Client: The target is a bacterial DUF302 domain-containing protein: MTTDLWGFRDTKELEKSVADMPDSILKEQIALLGEKTEYVIYGKPTFITVRTEEIEYKIATIFNVIVPKLDDYSKTILIMYSNPESNYPVAITVNSSFEDDSEMFTPQYTCNDKESFVKAIKEILSSAEVLDVIKILYSKAAMLS

The starting design is a 63-residue minibinder: GLEESKRRLFHLMARLQSLQLELDRAREQGDPDYEEIKRRYEELQEEVGRAFERYFRDRRRAQ

Modelled complex:
């Protein structure tokens, strides 16, 4: 019989400790999008390891929205740059235009704590640019039903 | 140059999203090709990561 020498009891304990993580907060907002649109539009994150010394972040989390009725058309709304060893800081770029933009991968926000992160996410998700994307995609999907 | 690396990164991200959806469907449907699709997805993830590196390197040099 092996004595458990780890400092956590089970995965439920670990899950409680991650509630303030930017990844968890973003995942909750992704889930809300699907619910609010009755899954006409839903969100899906993609995780990429960024192997560079050119920026101070090792992970890019790509937030895509997907429209099943438009043949699974997908649009990136934002990219969050982070490091696996800490919750903060994180950096965020907004990719809400349907057109190419010279700054589409360059961070526009830097968040050093949960409060600043929630504020940034609220500003981005409630922006006219993102709302216009959601309205256009929802309307086009509704015309096909 | 910077425009080329930006365009490539955008293209690869779009391919990754498409392949991610294909992988999800293969898992849900018990597709016999699931493991091959997963291998291709993981390879593309690596390629996207290198494209990010190239983009930021080119961007820094253009400034």
């Amino acid at each position: 019989m092996t004595t458990d020498l780890w400092g956590f009891r089970d995965t439920k304990e670990l899950e409680k400790s991650v509630a303030d993580m930017p990844d968890s907060i973003l995942k909750e907002q992704i889930a809300l999008l699907g619910e609010k649109t009755e899954y006409v539009i839903y969100g899906k994150p993609t995780f990429i390891t960024v192997r560079t010394e050119e920026i101070e972040y090792k992970i890019a989390t790509i937030f895509n929205v997907i429209v099943p009725k438009l043949d699974d058309y997908s649009k990136t709304i934002l990219i969050m740059y982070s490091n696996p060893e800490s919750n903060y800081p994180v950096a965020i770029t907004v990719n809400s235009s349907f057109e190419d933009d010279s700054e589409m991968f360059t961070p526009q926000y830097t968040c050093n704590d949960k409060e600043s992160f929630v504020k940034a996410i609220k500003e981005i998700l409630s922006s006219a640019e993102v709302l216009d994307v959601i309205k256009i995609l929802y309307s086009k999907a509704a015309m096909l039903s | 140059g910077l425009e080329e690396s930006k365009r490539r990164l955008f293209h690869l991200m779009a391919r990754l999203q498409s392949l991610q959806l294909e992988l999800d469907r293969a898992r849900e449907q018990g597709d016999p090709d699931y493991e091959e699709i997963k291998r291709r997805y993981e390879e593309l993830q690596e390629e996207v990561g290198r494209a990010f590196e190239r983009y930021f390197r080119d961007r820094r040099r253009a400034q």

Where do they meet?

Consultant: Two binder helices lie across the target's strands, around I48 and I62, and reach its F105 loop. The target's K44, R51, E54 and D72 offer charged partners. All structures here, and all verdicts on binding, are computed rather than measured.

Client: The start is our first working design. Y55W with R60P: good idea or bad idea for binding?

Consultant: Bad idea; predicted binding drops sharply. Binder Y55 touches target F105 and hydrogen-bonds to T106, while binder R60 pairs with target E54. The variant has no reliable placement. Proline may disrupt helix 2, or tryptophan may not fit.

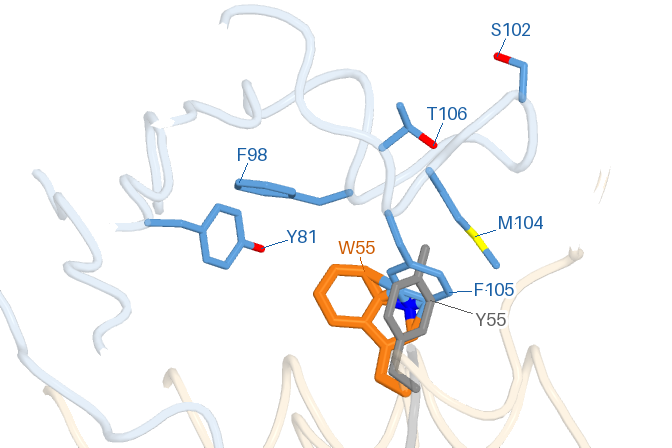
Y55W near target F105 and T106, with the old side chain gray, the new orange and target residues blue. In every panel, a dashed line is a polar contact in that particular model; the discussion ignores those that don't recur across predictions.

Client: Which way does binding move with G49Y and F56I?

Consultant: Steeply downward, in the prediction, with no convincing pose. Binder G49 grazes target I48, T49 and R51, so tyrosine may lack room. Isoleucine also removes the ring resting against target E54, I55 and Y81.

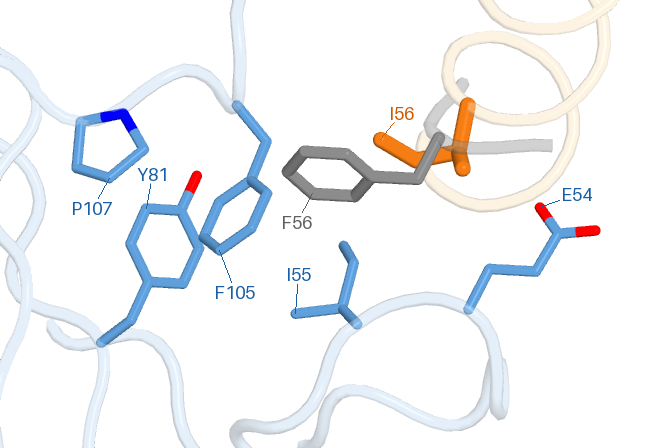
F56I beside target E54, I55 and Y81.

Client: Is the L9R, E46G, E53D variant predicted to be the better binder?

Consultant: No, predicted far worse, and its position is uncertain. Arginine puts charge where leucine meets target F105, glycine gives up a salt bridge to target R51, and aspartate shortens the reach toward target T52. Any could contribute.

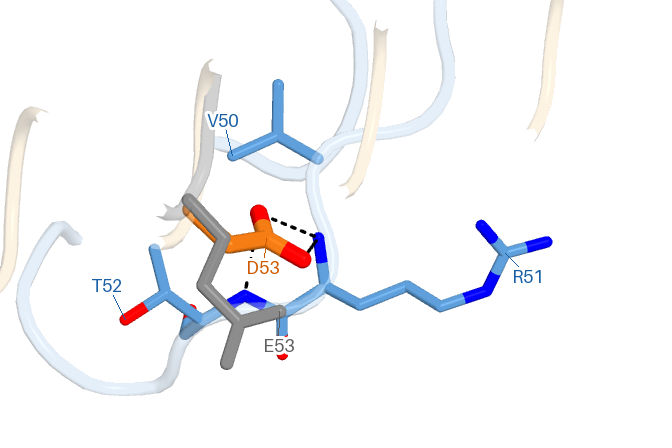
E53D beside target V50, R51 and T52.

Client: Weaker or stronger with L16Y, Q20K and D24A?

Consultant: Much weaker, as modelled, with no dependable pose. In the working design, L16 covers target T46 and I48, Q20 hydrogen-bonds to target P45 and T46, and D24 pairs with target K44. Adding lysine while removing that acid may repel K44.

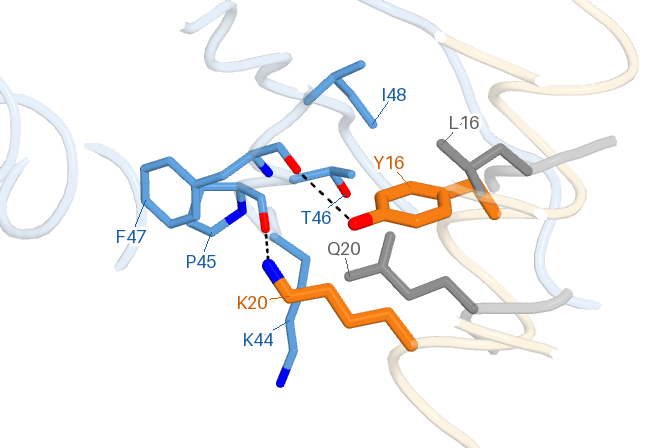
Q20K and L16Y along target K44 through I48.

Client: Do F10Y and G49W make it bind more tightly?

Consultant: No; expected binding is far weaker, and the binder cannot be placed confidently. Its F10 normally touches target M104. Tyrosine adds only a hydroxyl, so I suspect crowding at binder position 49, though neither substitution is isolated.

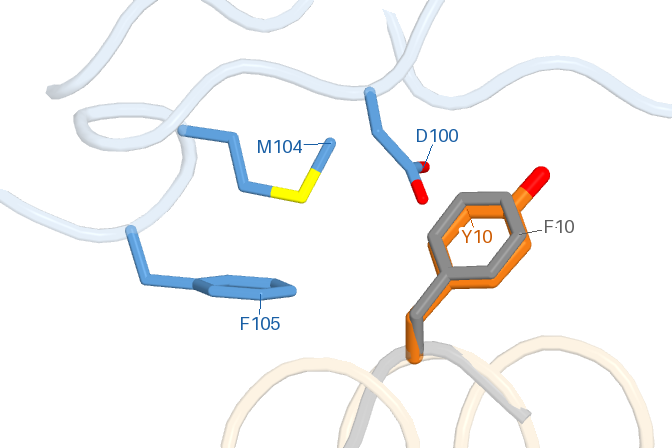
F10Y, laid onto the earlier pose, near target M104 and F105.

Client: Is L21V alone a good idea or a bad one?

Consultant: Neither, really. Predicted binding holds steady. Leucine reaches target K44, I66 and D72; valine keeps only D72. Binder Q17 gains a hydrogen bond to target T76, perhaps compensating. The working design stays unchanged.

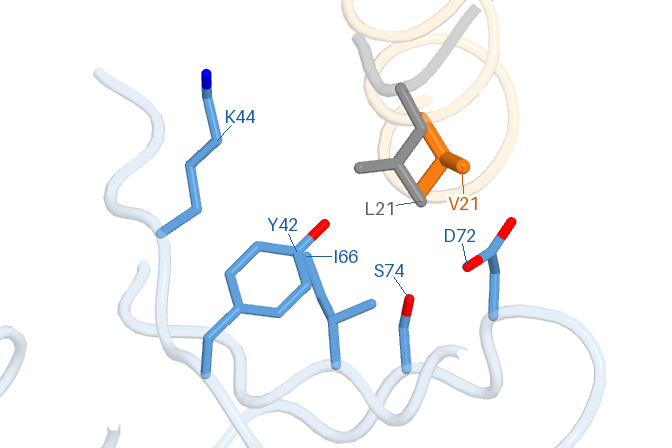
L21V near target K44, I66 and D72.

Client: What direction does binding take when K6A and Q45K join L21V?

Consultant: Upward: computed binding improves, and all three enter the working design. Binder A6 still touches target F105, and binder K45 keeps the hydrogen bond to target F47's backbone while adding packing against I48. Binder M13 gains target I79, though Q20 loses its bond to target P45. The extra nonpolar contact may help, but no single substitution earns the credit.

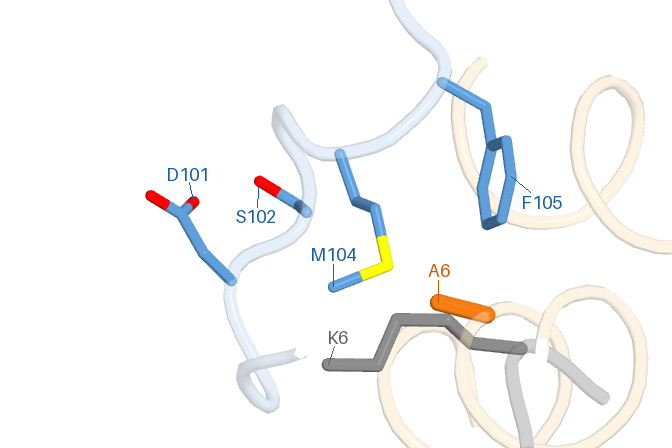
K6A near target D101, S102 and F105.

Client: Do L2V, L9F and G49N give a better binder?

Consultant: No, predicted far worse. Binder V2 scarcely reaches target S102, F9 trades target F105 for I62 and M104, and N49 meets target R51. The binder shifts, and its M13 leaves target I79 and F105. Added bulk at position 9 or 49 may displace it.

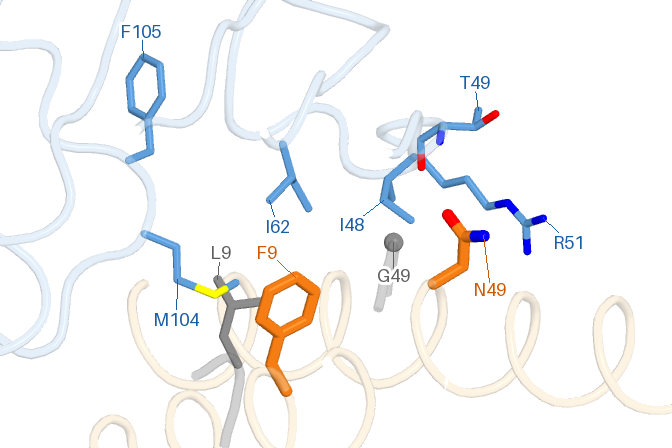
G49N and L9F with target R51, I62, M104 and F105.

Client: Weaker or stronger with just Y55Q?

Consultant: Far weaker, by prediction, with no trustworthy pose. Tyrosine lies against target F105 and hydrogen-bonds to the backbone at S102, F105 and T106. Glutamine can form hydrogen bonds too, but probably lacks the necessary reach and aromatic surface.

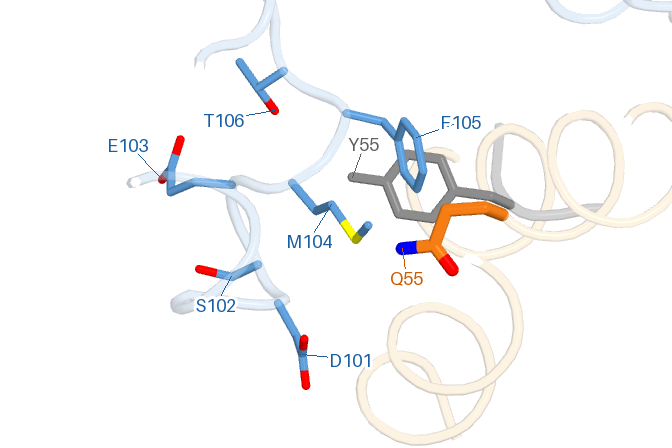
Y55Q beside target S102, F105 and T106.

Client: Does the L2Y, D24Q, E53D variant bind more tightly than the working design?

Consultant: No; modelled binding is much weaker, and no clear pose emerges. The original residues contact target S102, K44 and the R51 loop, respectively. Losing the salt bridge to K44 is one plausible cause among several.

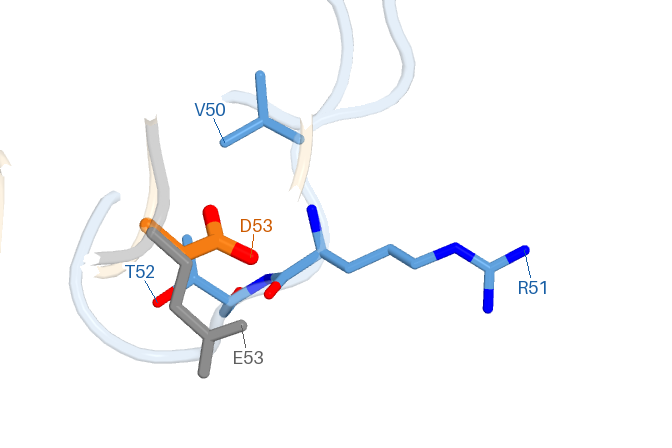
E53D, laid onto the earlier pose, near target R51 and T52.

Client: F10K: good idea or bad?

Consultant: Good idea; predicted affinity rises, and it joins the working design. Lysine preserves the packing against target M104 and F105, and binder Q20 regains its bond to target P45's backbone. Lysine's hydrocarbon stem apparently suffices, and its charge may suit this acidic stretch of the target.

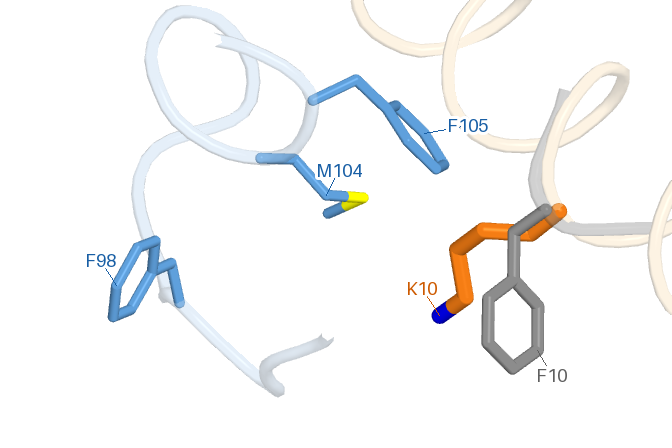
F10K near target F98, M104 and F105.

Client: Which way do E4Q, D33A and R60K move binding?

Consultant: No real change is predicted, so none is kept. Binder positions 4 and 33 make no lasting target contact, and lysine preserves arginine's salt bridge to target E54.

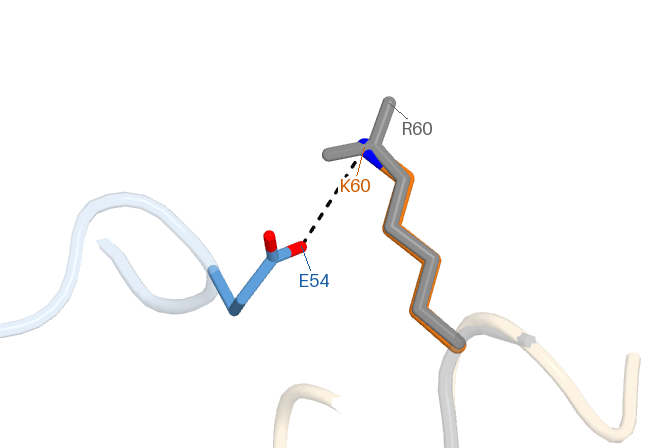
R60K beside target E54.

Client: Is the Q17R, K45E, R60Q variant the better binder?

Consultant: No, predicted much worse. Binder R17 hydrogen-bonds to target S74 and T76 instead of N64. Meanwhile, binder E45 hardly reaches target F47 and I48, and Q60 loses the salt bridge to target E54. Those losses may outweigh the new bonds.

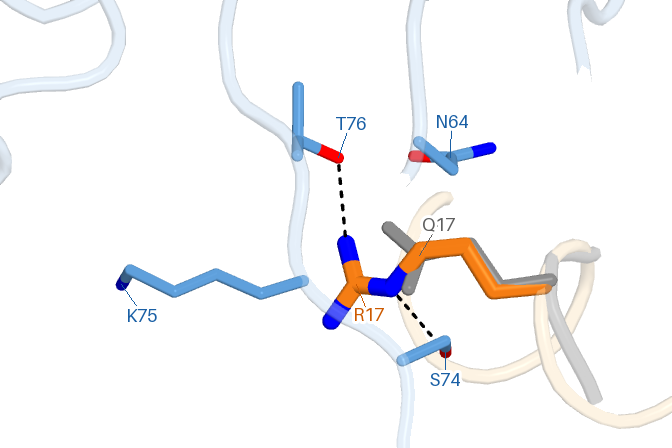
Q17R near target N64, S74 and T76.

Client: Weaker or stronger with Q17V and R59N?

Consultant: Stronger, as computed, and both are carried forward. Valine gives up the hydrogen bond to target N64 but packs against I66 as well as N64 and S74. Asparagine keeps the bond to target S102's backbone, with its packing moving from T106 to S102. A better nonpolar fit at binder position 17 is plausible, but this round cannot separate the two.

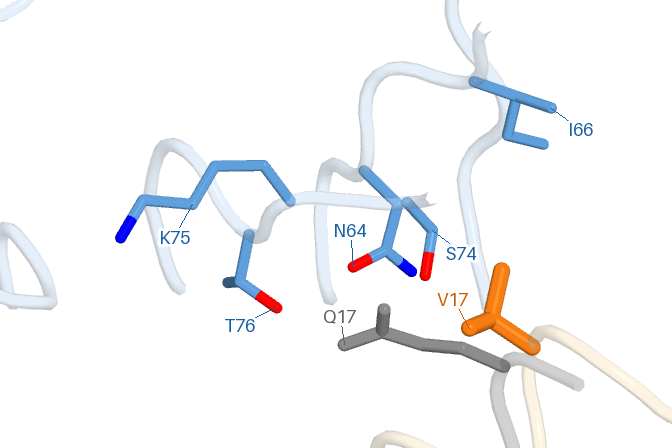
Q17V near target N64, I66 and S74.

Client: What is the direction with E4Q, D33A and R54Q?

Consultant: Essentially level, in the prediction. None of these binder positions steadily touches the target before or after, and the working design stands.

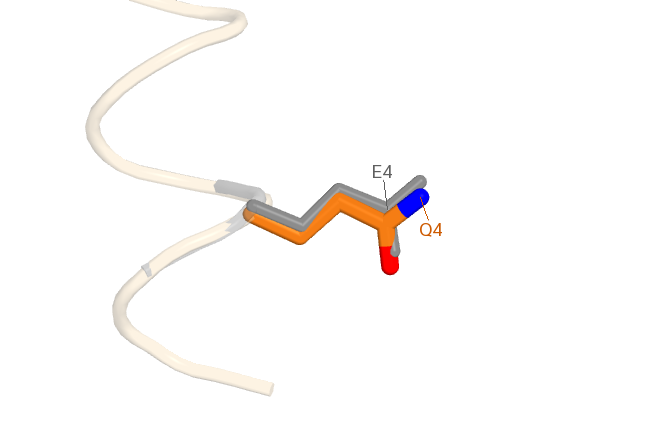
E4Q, with no target residue close enough to draw.

Client: Does L2R tighten binding?

Consultant: No; binding is predicted weaker. Leucine rests on target D101 and S102, whereas arginine finds no steady partner despite the nearby acid. Binder L9 and M13 also lose target F105, which new contacts with target M104 and F98 apparently fail to offset.

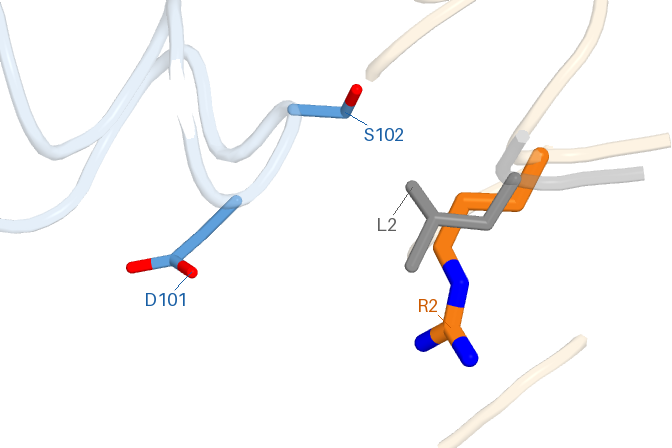
L2R near target D101 and S102.

Client: Are L2H, R50W and R57N a good idea?

Consultant: A bad one; expected binding drops. Binder W50 gains target R51, but H2 only brushes target S102, and N57 loses a faint contact with target E54. Binder L9 and M13 again leave target F105, suggesting that L2 helps seat helix 1.

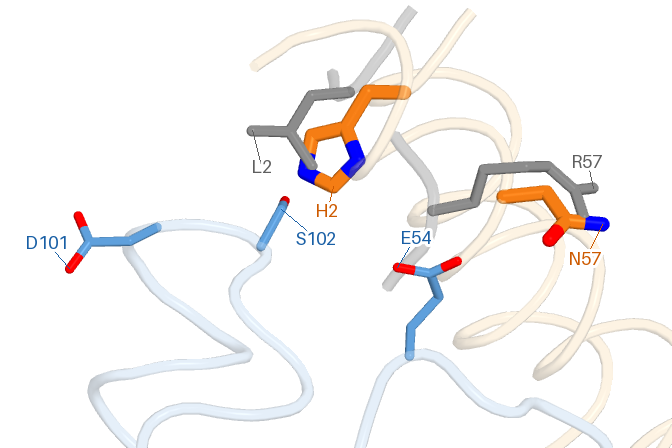
L2H and R57N with target E54, D101 and S102.

Client: Where does binding go with D24E, R25M and E53M?

Consultant: Far downward, as modelled, without a credible pose. The methionines remove a salt bridge to target D72 and replace the glutamate touching target T52. Binder E24 keeps its charge but may be too long for target K44. The blame cannot be divided.

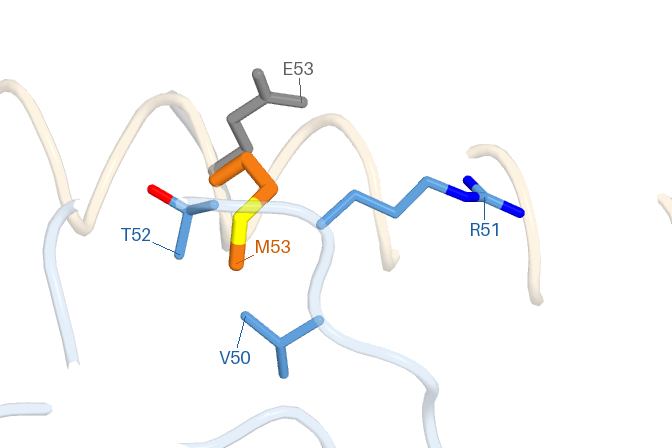
E53M, laid onto the earlier pose, near target R51 and T52.

Client: Is the binder better with L2Y, V17T and V48F?

Consultant: No, predicted far worse. Locally, the contacts don't explain it: tyrosine keeps target D101 and S102, threonine adds a hydrogen bond to target N64, and phenylalanine adds target I62. However, binder F52 loses target I48 and I62, perhaps crowded by the new phenylalanine, and Y55 loses its bond to target F105's backbone.

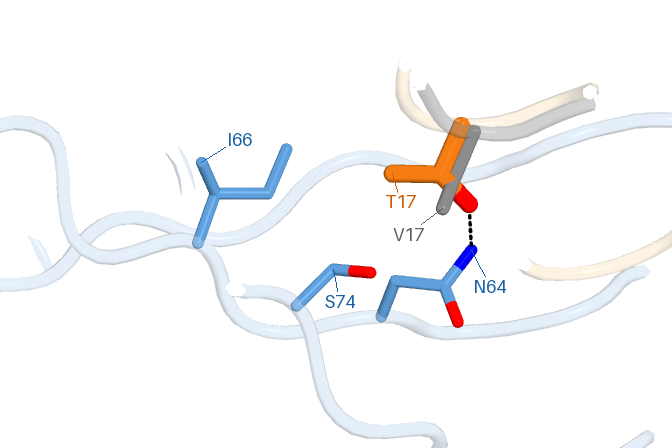
V17T near target N64, I66 and S74.

Client: Which design comes out best?

Consultant: The one carrying K6A, F10K, Q17V, L21V, Q45K and R59N, predicted to bind far better than the start, with a confidently modelled interface: GLEESARRLKHLMARLVSLQVELDRAREQGDPDYEEIKRRYEELKEEVGRAFERYFRDNRRAQ

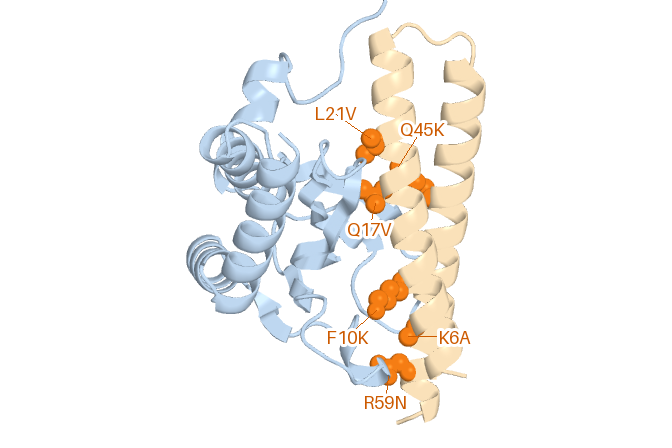
The final complex, target pale blue and binder pale orange, with side chains that differ from the start as orange spheres.

Client: So what does this target want from a binder?

Consultant: The predictions favor a nonpolar face, with binder M13, L16, V17, V48 and F52 over the strands, and L9, Y55 and F56 around target F105. Single substitutions support keeping binder Y55 and L2, and choosing lysine over phenylalanine at position 10.

Around that face, the favored design has Q20, K45 and N59 hydrogen-bonding to the target's backbone, and D24, R25 and E46 pairing with target K44, D72 and R51, respectively.

The predictions disfavor enlarging binder G49 or V48, replacing D24 or E53, and putting proline in helix 2, though each of those warnings rests on combined substitutions. A new contact appears to be worth little if it unseats the existing packing.